The target is tRNA wybutosine-synthesizing protein 5.

Target sequence: MAEQRLPVPRLRGVSREQFMEHLYPQRKPLVLEGLDLGSCTSKWTVDYLSQVGGTKEVKIHVAAVPQMDFISKNFVYRTLPFNKLVQRAAEETHKEFFISEDEKYYLRSLGEDPRKDVADIRQQFPSLGGDITFPMFFREEQFFSSVFRISSPGLQLWTHYDVMDNFLIQVTGKKRITLFNPRDAQYLYLSGSKSEVLNIDSPDLDKYPLFPKARRYECSLEAGDVLFIPALWFHNVVSEEFGVGVNIFWKHLPSECYDTTDTYGNKDPVAASRAVQILDRALKTLAELPEEYRDFYARQMVLRIQDKAYSKNFE

Starting minibinder sequence: MRFFDDDDDEDRRRSYQQTFRLEFKFFLKRLERYLSKGGSDEEEILKLFERFMRFLFEDFKFLELEREF

The predicted pose of the binder on its target:
């Protein structure tokens, strides 16, 4: 089967009402061009961010290679003042470093107390907050968090999904984004919310023979672009040059569907987590049978799940 | 989505082991650098080890946050 590569639609002049009424219900990725994001797209240089963003400490990922892998763990966590992170992330080599002079940096900013506080960059960095206008194309009570995304040039993050909707605002620099439809999860070799396939551009097809069946939705983001990533859509992000991004996350479902202790925004909905726990208990019970009987009944359970739970009309 | 079973526990243990190996490798490099410059002060070696332990504990804390549950 030939690999499918599909463009992510790009639209200019989209209003809040057009998005909420006509685009959002489709539950598909979309690039919004030409939105008024405020002065951040012109002001947020390395020097300005360093001076105005100040010395607030941020937790960062540091690796010796550009492809960060959460499953095979090839990075460590470190802390830097925000201004120093921005300066280092813009450099290819470093006079001061944690592991090597060519190390790569990745910031996804956290709340003030990461276990208690949800991140909101407007409150955490008020001077920078005045420079950016969030496209609030959702009801205000749905808002969950806003975070900085700042990466070294060439940095690639592991393929994963998020449980909340988000806008990825590309303020400066360039990103290449590859998305995969939630329906194609079976082809991504998942471990939790993350795909084992690290190099999606030249995958090891001996190890991952099903990966080419996953439909690829691709786009490039430049300064001023906003990507809508619906919840559950897998995505892989390559920072092609130094740049600054901001994610805005919001709750698609009623608040009671989510785990109230989740300050990071990565816990599956409570009902989904509970269903998985019940399934695990069922699998342990099934494992009490001899192999032939276990296999027979496991196949029956799969057929029932497909019949009762799968949607028949995915796009 | 994360499943609660023995495979998930093994994946968590593997992640912690990989993190320990990475941080310990960096500790050994720092120690080797210190010793190669003629360092021999036990208190400085203890400081390098304490730094390693501090980094390791922070790694475990943020791995759990980002890994989630």
């Amino acid at each position: 089967m030939a690999e499918q590569r599909l463009p992510v639609p790009r639209l200019r002049g989209v209003s809040r009402e057009q998005f909420m009424e006509h685009l959002y219900p489709q539950r598909k990725p979309l690039v919004l061009e030409g939105l008024d994001l405020g002065s951040c797209t012109s002001k947020w240089t390395v020097d300005y961010l360093s001076q105005v963003g100040g010395t607030k400490e941020v937790k960062i990922h540091v690796a010796a290679v550009p492809q960060m892998d959460f499953i095979s763990k090839n990075f460590v966590y470190r802390t830097l003042p925000f201004n120093k992170l921005v300066q280092r992330a813009a450099e290819e080599t470093h006079k001061e470093f944690f592991i090597s002079e060519d190390e790569k940096y990745y910031l996804r900013s956290l709340g003030e107390d990461p276990r208690k506080d949800v991140a909101d960059i407007r409150q955490q960095f008020p001077s920078l907050g005045g420079d950016i206008t969030f496209p609030m194309f959702f009801r205000e009570e749905q808002f969950f968090s806003s975070v900085f995304r700042i990466s070294s040039p060439g940095l690639q993050l592991w393929t994963h999904y998020d449980v909340m909707d988000n806008f990825l605002i590309q303020v400066t620099g360039k990103k290449r984004i590859t998305l995969f439809n939630p329906r194609d999860a079976q082809y991504l070799y998942l471990s939790g919310s993350k795909s084992e396939v690290l190099n999606i551009d030249s995958p090891d097809l001996d190890k991952y023979p099903l990966f080419p069946k996953a439909r690829r939705y691709e786009c490039s983001l430049e300064a001023g672009d906003v990507l809508f990533i619906p919840a559950l859509w897998f995505h892989n992000v390559v920072s092609e040059e130094f740049g600054v991004g901001v994610n805005i996350f919001w709750k698609h479902l009623p608040s009671e569907c989510y785990d109230t202790t989740d300050t990071y925004g990565n816990k599956d909905p409570v009902a989904a987590s509970r269903a998985v726990q019940i399934l695990d208990r069922a699998l342990k019970t099934l494992a009490e049978l001899p192999e032939e009987y276990r296999d027979f009944y496991a196949r029956q359970m799969v057929l029932r799940i497909q019949d009762k739970a799968y949607s028949k009309n995915f796009e | 989505m994360r499943f609660f079973d023995d495979d998930d526990d093994e994946d968590r243990r593997r992640s912690y082991q990989q993190t320990f190996r990475l941080e310990f490798k960096f500790f050994l490099k720092r120690l080797e650098r210190y010793l190669s410059k003629g360092g021999s002060d036990e208190e400085e070696i203890l400081k390098l080890f304490e730094r390693f332990m501090r980094f390791l504990f922070e790694d475990f804390k943020f791995l759990e946050l980002e890994r989630e549950f």

Nothing here is measured: every structure and outcome is a computed prediction.

## Design 1

The binder takes E to D at position 58 and F to Q at position 69. This variant is predicted to bind better than the starting design. In helix 2, the shorter D58 keeps the salt bridge to target K59. At the C-terminus, F69 only grazes target K267, while Q69 also brushes D268 and S273. An amide may suit that polar patch better than a ring, though neither substitution is tested alone. Both carry forward in the new incumbent.

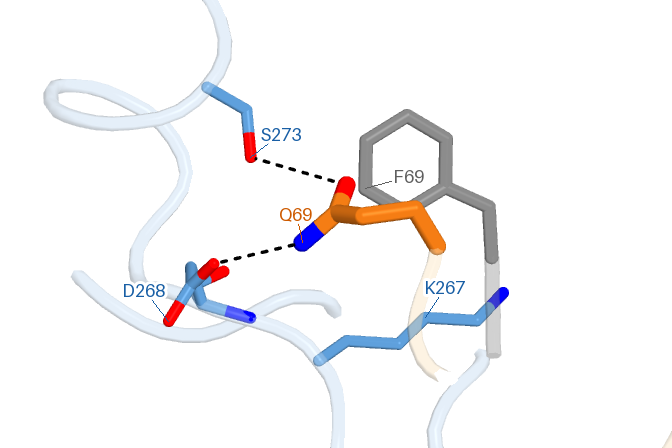
F to Q at position 69 near target K267, D268 and S273, with the old side chain gray, the new one orange and target residues blue. Only one of the repeated predictions is pictured each time, with dashes for its possible hydrogen bonds; the discussion ignores those that don't recur across predictions.

## Design 2

The substitutions are F to L at position 3, F to G at 62 and R to F at 67. Predicted recognition of the target is far poorer than in the incumbent, and no reliable pose emerges. Binder F3 and R67 had rested on target V276 and F70, respectively, and F62 against K59, Y77, L110 and P114. Glycine removes that broad contact and tends to destabilize helices, making it the likeliest cause. The incumbent stays.

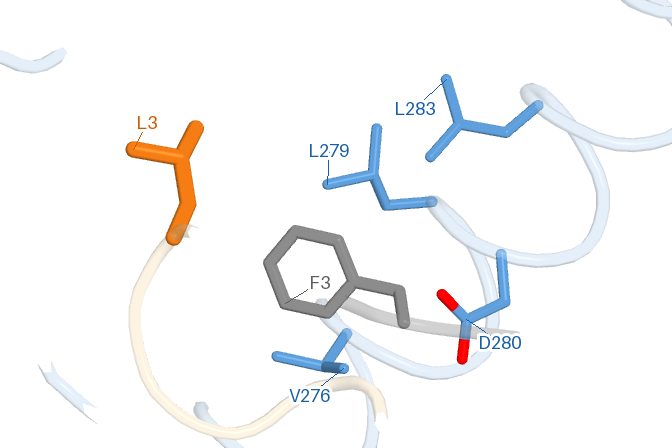
F to L at position 3, overlaid on the earlier pose, with target V276, L279, D280 and L283.

## Design 3

This design has S to A at position 15, L to M at 63 and R to D at 67. It is predicted to engage the target about as strongly as the incumbent. Binder A15 settles against target K73, and M63 keeps K73 while trading F70 for Y77. Binder D67 stays on target F70 and adds a salt bridge to K194, yet the charge reversal and its companions bring no net gain. None is kept.

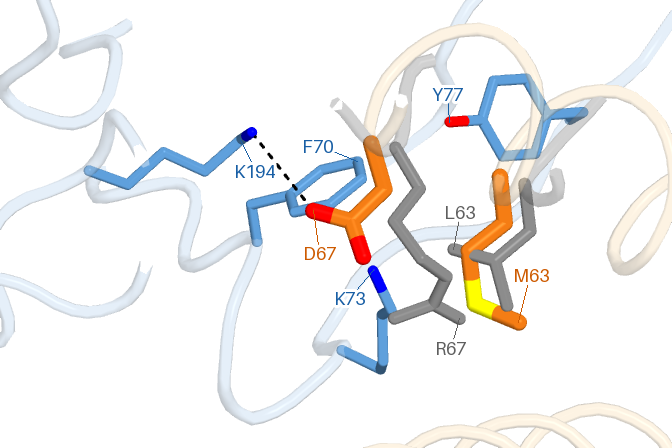
L to M at position 63 and R to D at 67, with target F70, K73, Y77 and K194.

## Design 4

Helix 2 takes F to I at position 55, F to E at 62 and E to L at 66. Set against the incumbent, this variant is a far weaker predicted binder, with no dependable pose. Binder F55 had lain against target R78. Binder E66 had hydrogen-bonded to target H61, Y77 and Y264, which a leucine side chain cannot do, and E62 puts a charge where a ring met largely nonpolar surface. Any of these could be responsible, and all are dropped.

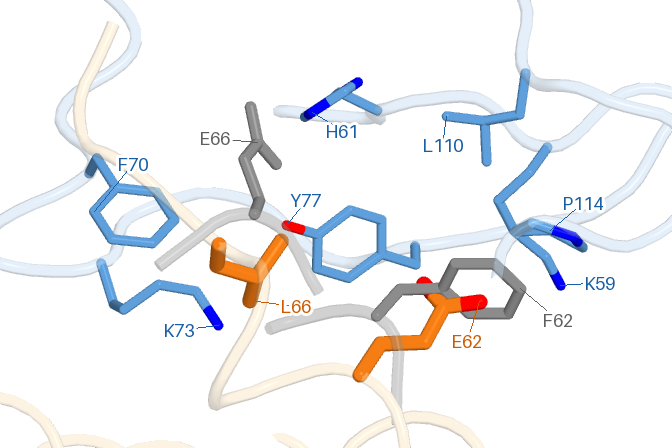
E to L at position 66 and F to E at 62, overlaid on the earlier pose, with target K59, H61, F70, Y77, L110 and P114.

## Design 5

The substitutions are L to P at position 22, R to E at 30 and R to A at 67. The variant is predicted to bind far worse, and its placement is uncertain. Binder L22 had covered target N74, F75 and V76, and proline probably both spoils that fit and disrupts helix 1. Any benefit from reversing the binder's charge beside target R78 is hidden, as is any cost of trimming R67. The incumbent stands.

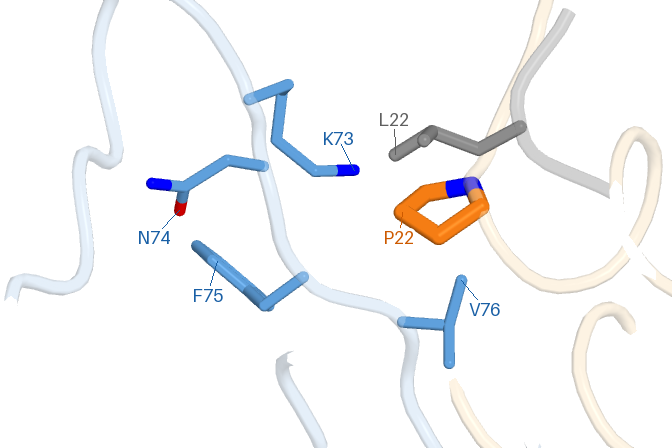
L to P at position 22, overlaid on the earlier pose, with target K73, N74, F75 and V76.

## Design 6

This design has R to P at position 30 and R to Q at 67. Predicted recognition is about equal to the incumbent's. Binder P30 removes the like charge near target R78 but makes no lasting contact, while Q67 lies against target F70 as arginine did. Neither arginine appears essential, and this proline is tolerated despite sitting in helix 1. Neither substitution is retained.

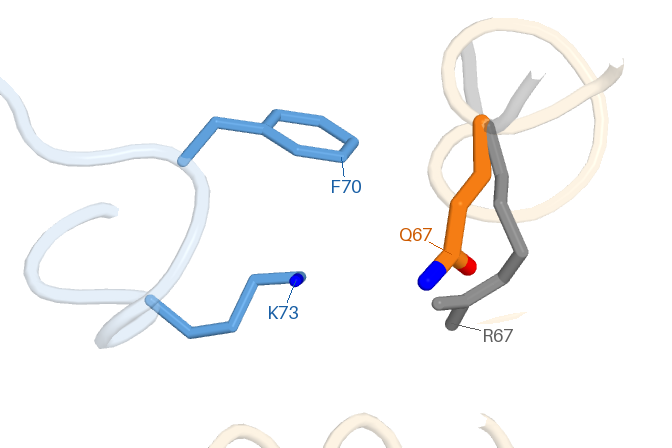
R to Q at position 67, with target F70 and K73.

## Design 7

The binder takes F to H at position 62 and E to K at 64. It is predicted to engage the target far less strongly than the incumbent, without a reliable pose. Histidine is smaller and more polar than phenylalanine and may cover target Y77, L110 and P114 poorly. Binder E64 only skimmed target R115, but lysine there could add repulsion. Both are discarded.

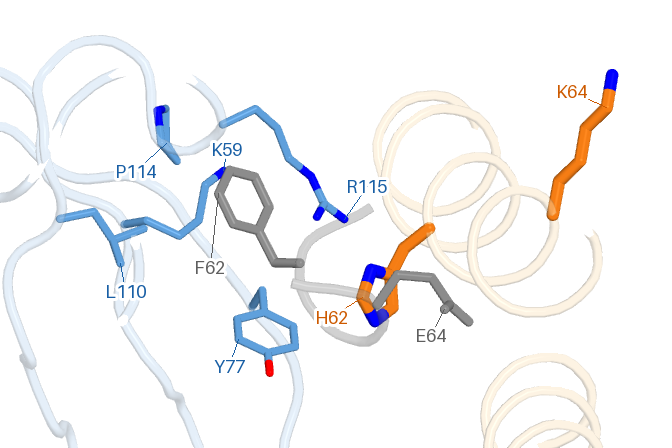
F to H at position 62 and E to K at 64, overlaid on the earlier pose, with target K59, Y77, L110, P114 and R115.

## Design 8

The substitutions are E to W at position 23, E to Q at 64 and E to S at 68. Against the incumbent, this is a far weaker predicted binder whose pose is unresolved. Binder E23 had leaned on target V76 and formed a salt bridge with R78; tryptophan adds bulk and cannot supply that charge. Binder E64 and E68 made only glancing contacts, so suspicion falls mainly on position 23. Nothing carries forward.

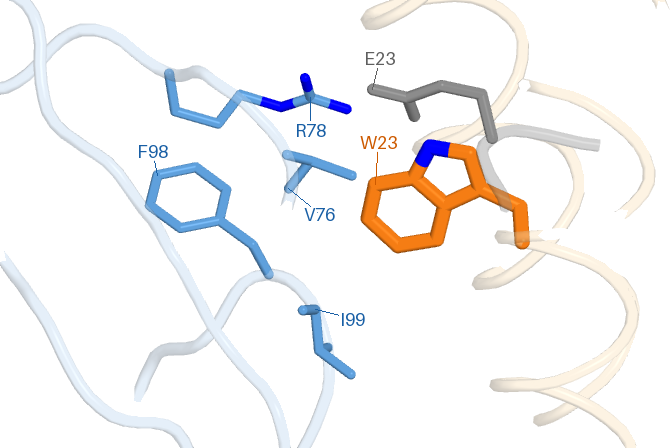
E to W at position 23, with target V76, R78, F98 and I99.

## Design 9

This design has E to D at position 23, F to Q at 55 and Q to T at 69. It is predicted to bind worse than the incumbent. Binder D23 keeps the salt bridge to target R78 but loses V76, presumably because it is shorter. Binder Q55 still lies on target R78, while T69 gives up the light contacts around K267. A new salt bridge from binder D59 to target R78 does not compensate, and the incumbent remains.

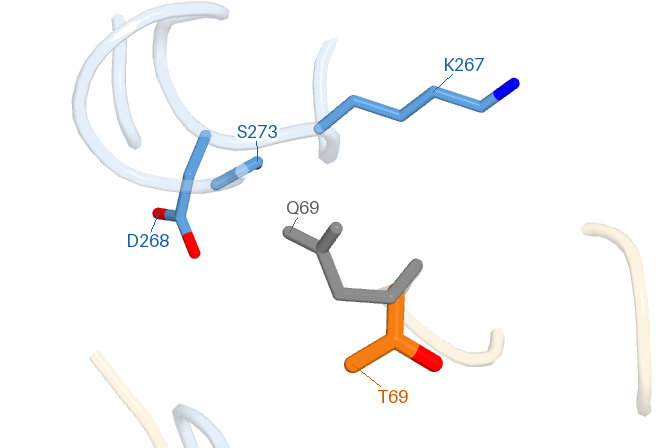
Q to T at position 69, with target K267, D268 and S273.

## Design 10

The binder takes F to I at position 55 and Q to I at 69. Predicted recognition is far poorer than in the incumbent. Binder I55 scarcely reaches target R78, I69 moves over to target P114 and Y264, and binder E66 loses target W158. Isoleucine branches close to the backbone, which may fit poorly along the arginine, but the displaced tail could also matter. Both substitutions are dropped.

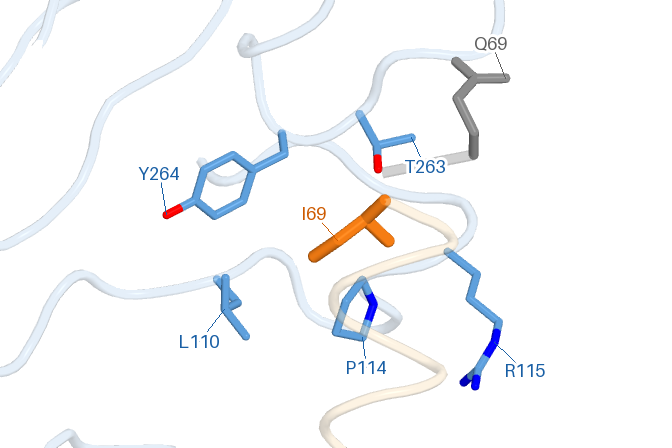
Q to I at position 69, with the old binder overlaid on the new pose, near target L110, P114, R115, T263 and Y264.

## Design 11

The substitutions are F to W at position 3, F to Y at 4 and F to Y at 62. The variant is predicted to engage the target about as strongly as the incumbent. In the N-terminal loop, W3 leaves target V276 for L283, A287 and R294, and Y4 meets A287. Binder Y62 holds target K59, Y77 and L110, though not P114. Given the glycine, glutamate and histidine variants, a six-membered aromatic ring seems to suit this site. The incumbent is unchanged.

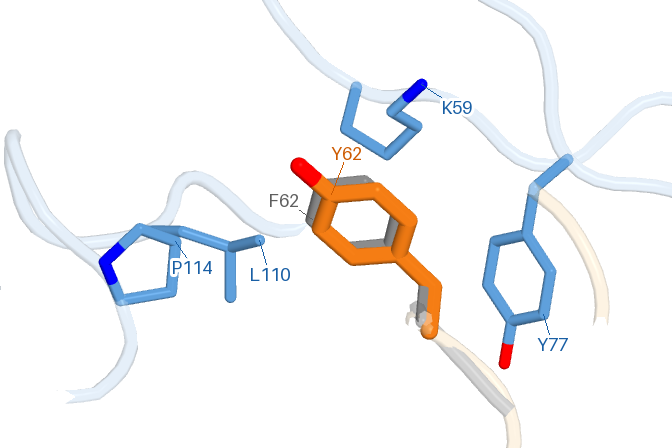
F to Y at position 62, with target K59, Y77, L110 and P114.

## Design 12

This design has F to M at position 3 and L to A at 22. Set against the incumbent, it is a far weaker predicted binder. Binder M3 just grazes target K284, and A22 no longer holds target N74, F75 or V76. Because alanine favors helices and position 3 has already tolerated a change, the lost leucine bulk is the likelier explanation. Neither substitution is kept.

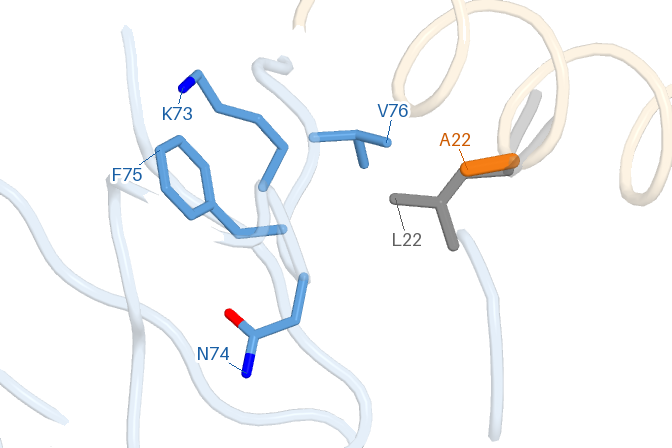
L to A at position 22, with target K73, N74, F75 and V76.

## Design 13

The binder takes F to Y at position 26, L to D at 63 and E to S at 68. This variant is predicted to bind better than the incumbent. Binder Y26 preserves the ring contact with target V76 and I99. Binder D63 gives up target F70 but forms a salt bridge with K73. Binder S68 hydrogen-bonds to target S193 and sits against N266, which glutamate only skimmed, and the backbone of binder R67 bonds to target K267. These polar pairings plausibly explain the gain, though the credit cannot be divided. All three substitutions enter the new incumbent.

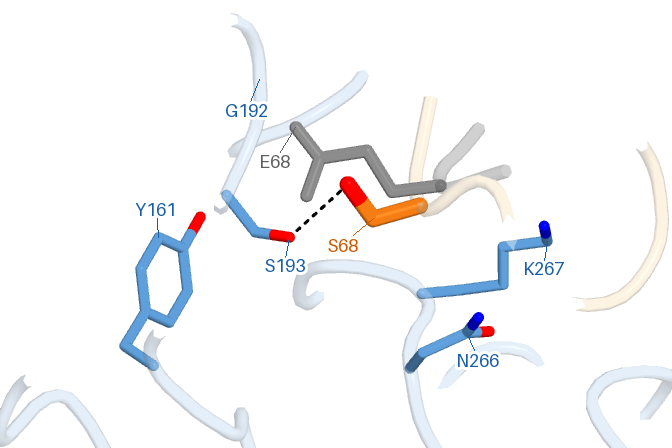
E to S at position 68, with target Y161, G192, S193, N266 and K267.

## Design 14

The substitutions are R to A at position 2 and S to Y at 68. Predicted recognition roughly equals that of the new incumbent. Binder R2 had no stable contact, and A2 only brushes target D268 and V276. Binder Y68 loses the hydrogen bond to target S193 but lies against K267 and bonds through its backbone to N266 and K267. The exchange appears even, and neither substitution is adopted.

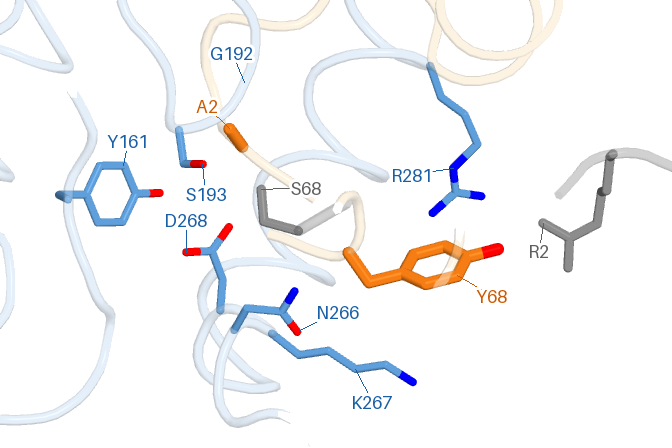
S to Y at position 68 and R to A at 2, with target Y161, G192, S193, N266, K267, D268 and R281.

## Design 15

This design has Q to E at position 18, F to D at 55 and R to F at 67. It is predicted to engage the target less strongly than the incumbent. Binder E18 sits more snugly on target S72 and K73, D55 adds a salt bridge to R78, and F67 extends beyond F70 to F75, W158 and K194. However, binder E66 loses target W158, and binder S68 its bond to target S193. The new ring may unsettle its neighbors, though the contacts do not establish this. The incumbent stays.

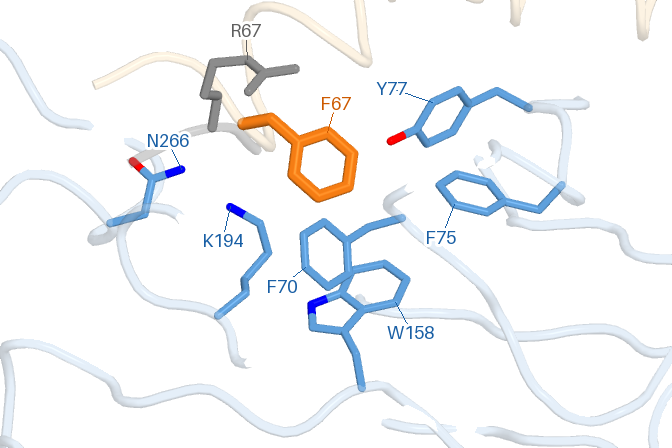
R to F at position 67, with target F70, F75, Y77, W158, K194 and N266.

## Design 16

The binder takes Q to K at position 18, F to N at 55 and S to M at 68. Set against the incumbent, it is predicted to be a roughly equivalent binder. Binder K18 hydrogen-bonds to the backbone of target I71, and M68 exchanges target S193 for contact with K267 and a backbone bond to N266. Binder N55 still rests on target R78, suggesting that a ring is not required there. None carries forward.

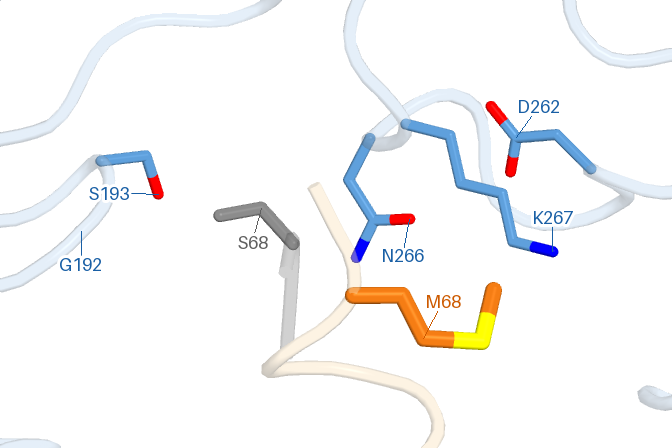
S to M at position 68, with target G192, S193, D262, N266 and K267.

## What the predictions favor

Design 13 is the best overall, with a confidently modelled interface and far better predicted binding than the start. It carries E to D at position 58 and F to Q at 69 from design 1, plus F to Y at 26, L to D at 63 and E to S at 68.

Final sequence: MRFFDDDDDEDRRRSYQQTFRLEFKYFLKRLERYLSKGGSDEEEILKLFERFMRFLFDDFKFDELERSQ

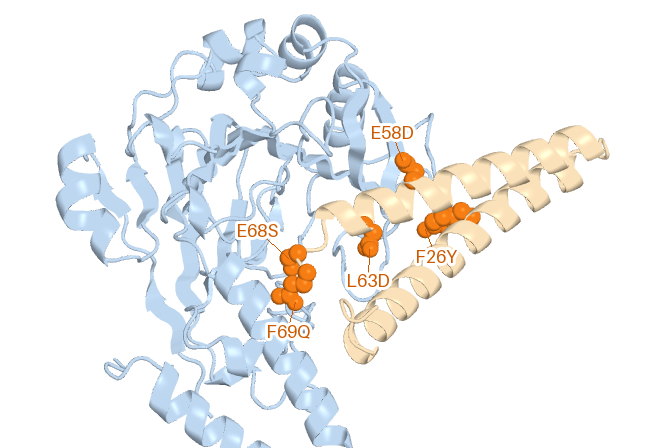
The final complex, with the target pale blue, the binder pale orange and side chains that differ from the start as orange spheres.

The predictions favor a binder with leucine at 22 against target N74 to V76, an aromatic ring at 26 on V76 and I99, and phenylalanine or tyrosine at 62 against K59, Y77 and L110. Around these, they favor acidic side chains: glutamate at 23 for target R78, aspartate at 58 for K59 and at 63 for K73, and glutamate at 66 for H61 and Y77. In the tail, glutamine at 69 bonds to target D268 and serine at 68 to S193, although 68 also accepts larger residues. The N-terminal loop appears to matter little.

Since substitutions always come in groups, the cautions are inferences. The predictions disfavor alanine or proline at binder position 22, tryptophan or aspartate at 23, isoleucine at 55, glycine, glutamate or histidine at 62, leucine at 66, phenylalanine at 67, and threonine or isoleucine at 69.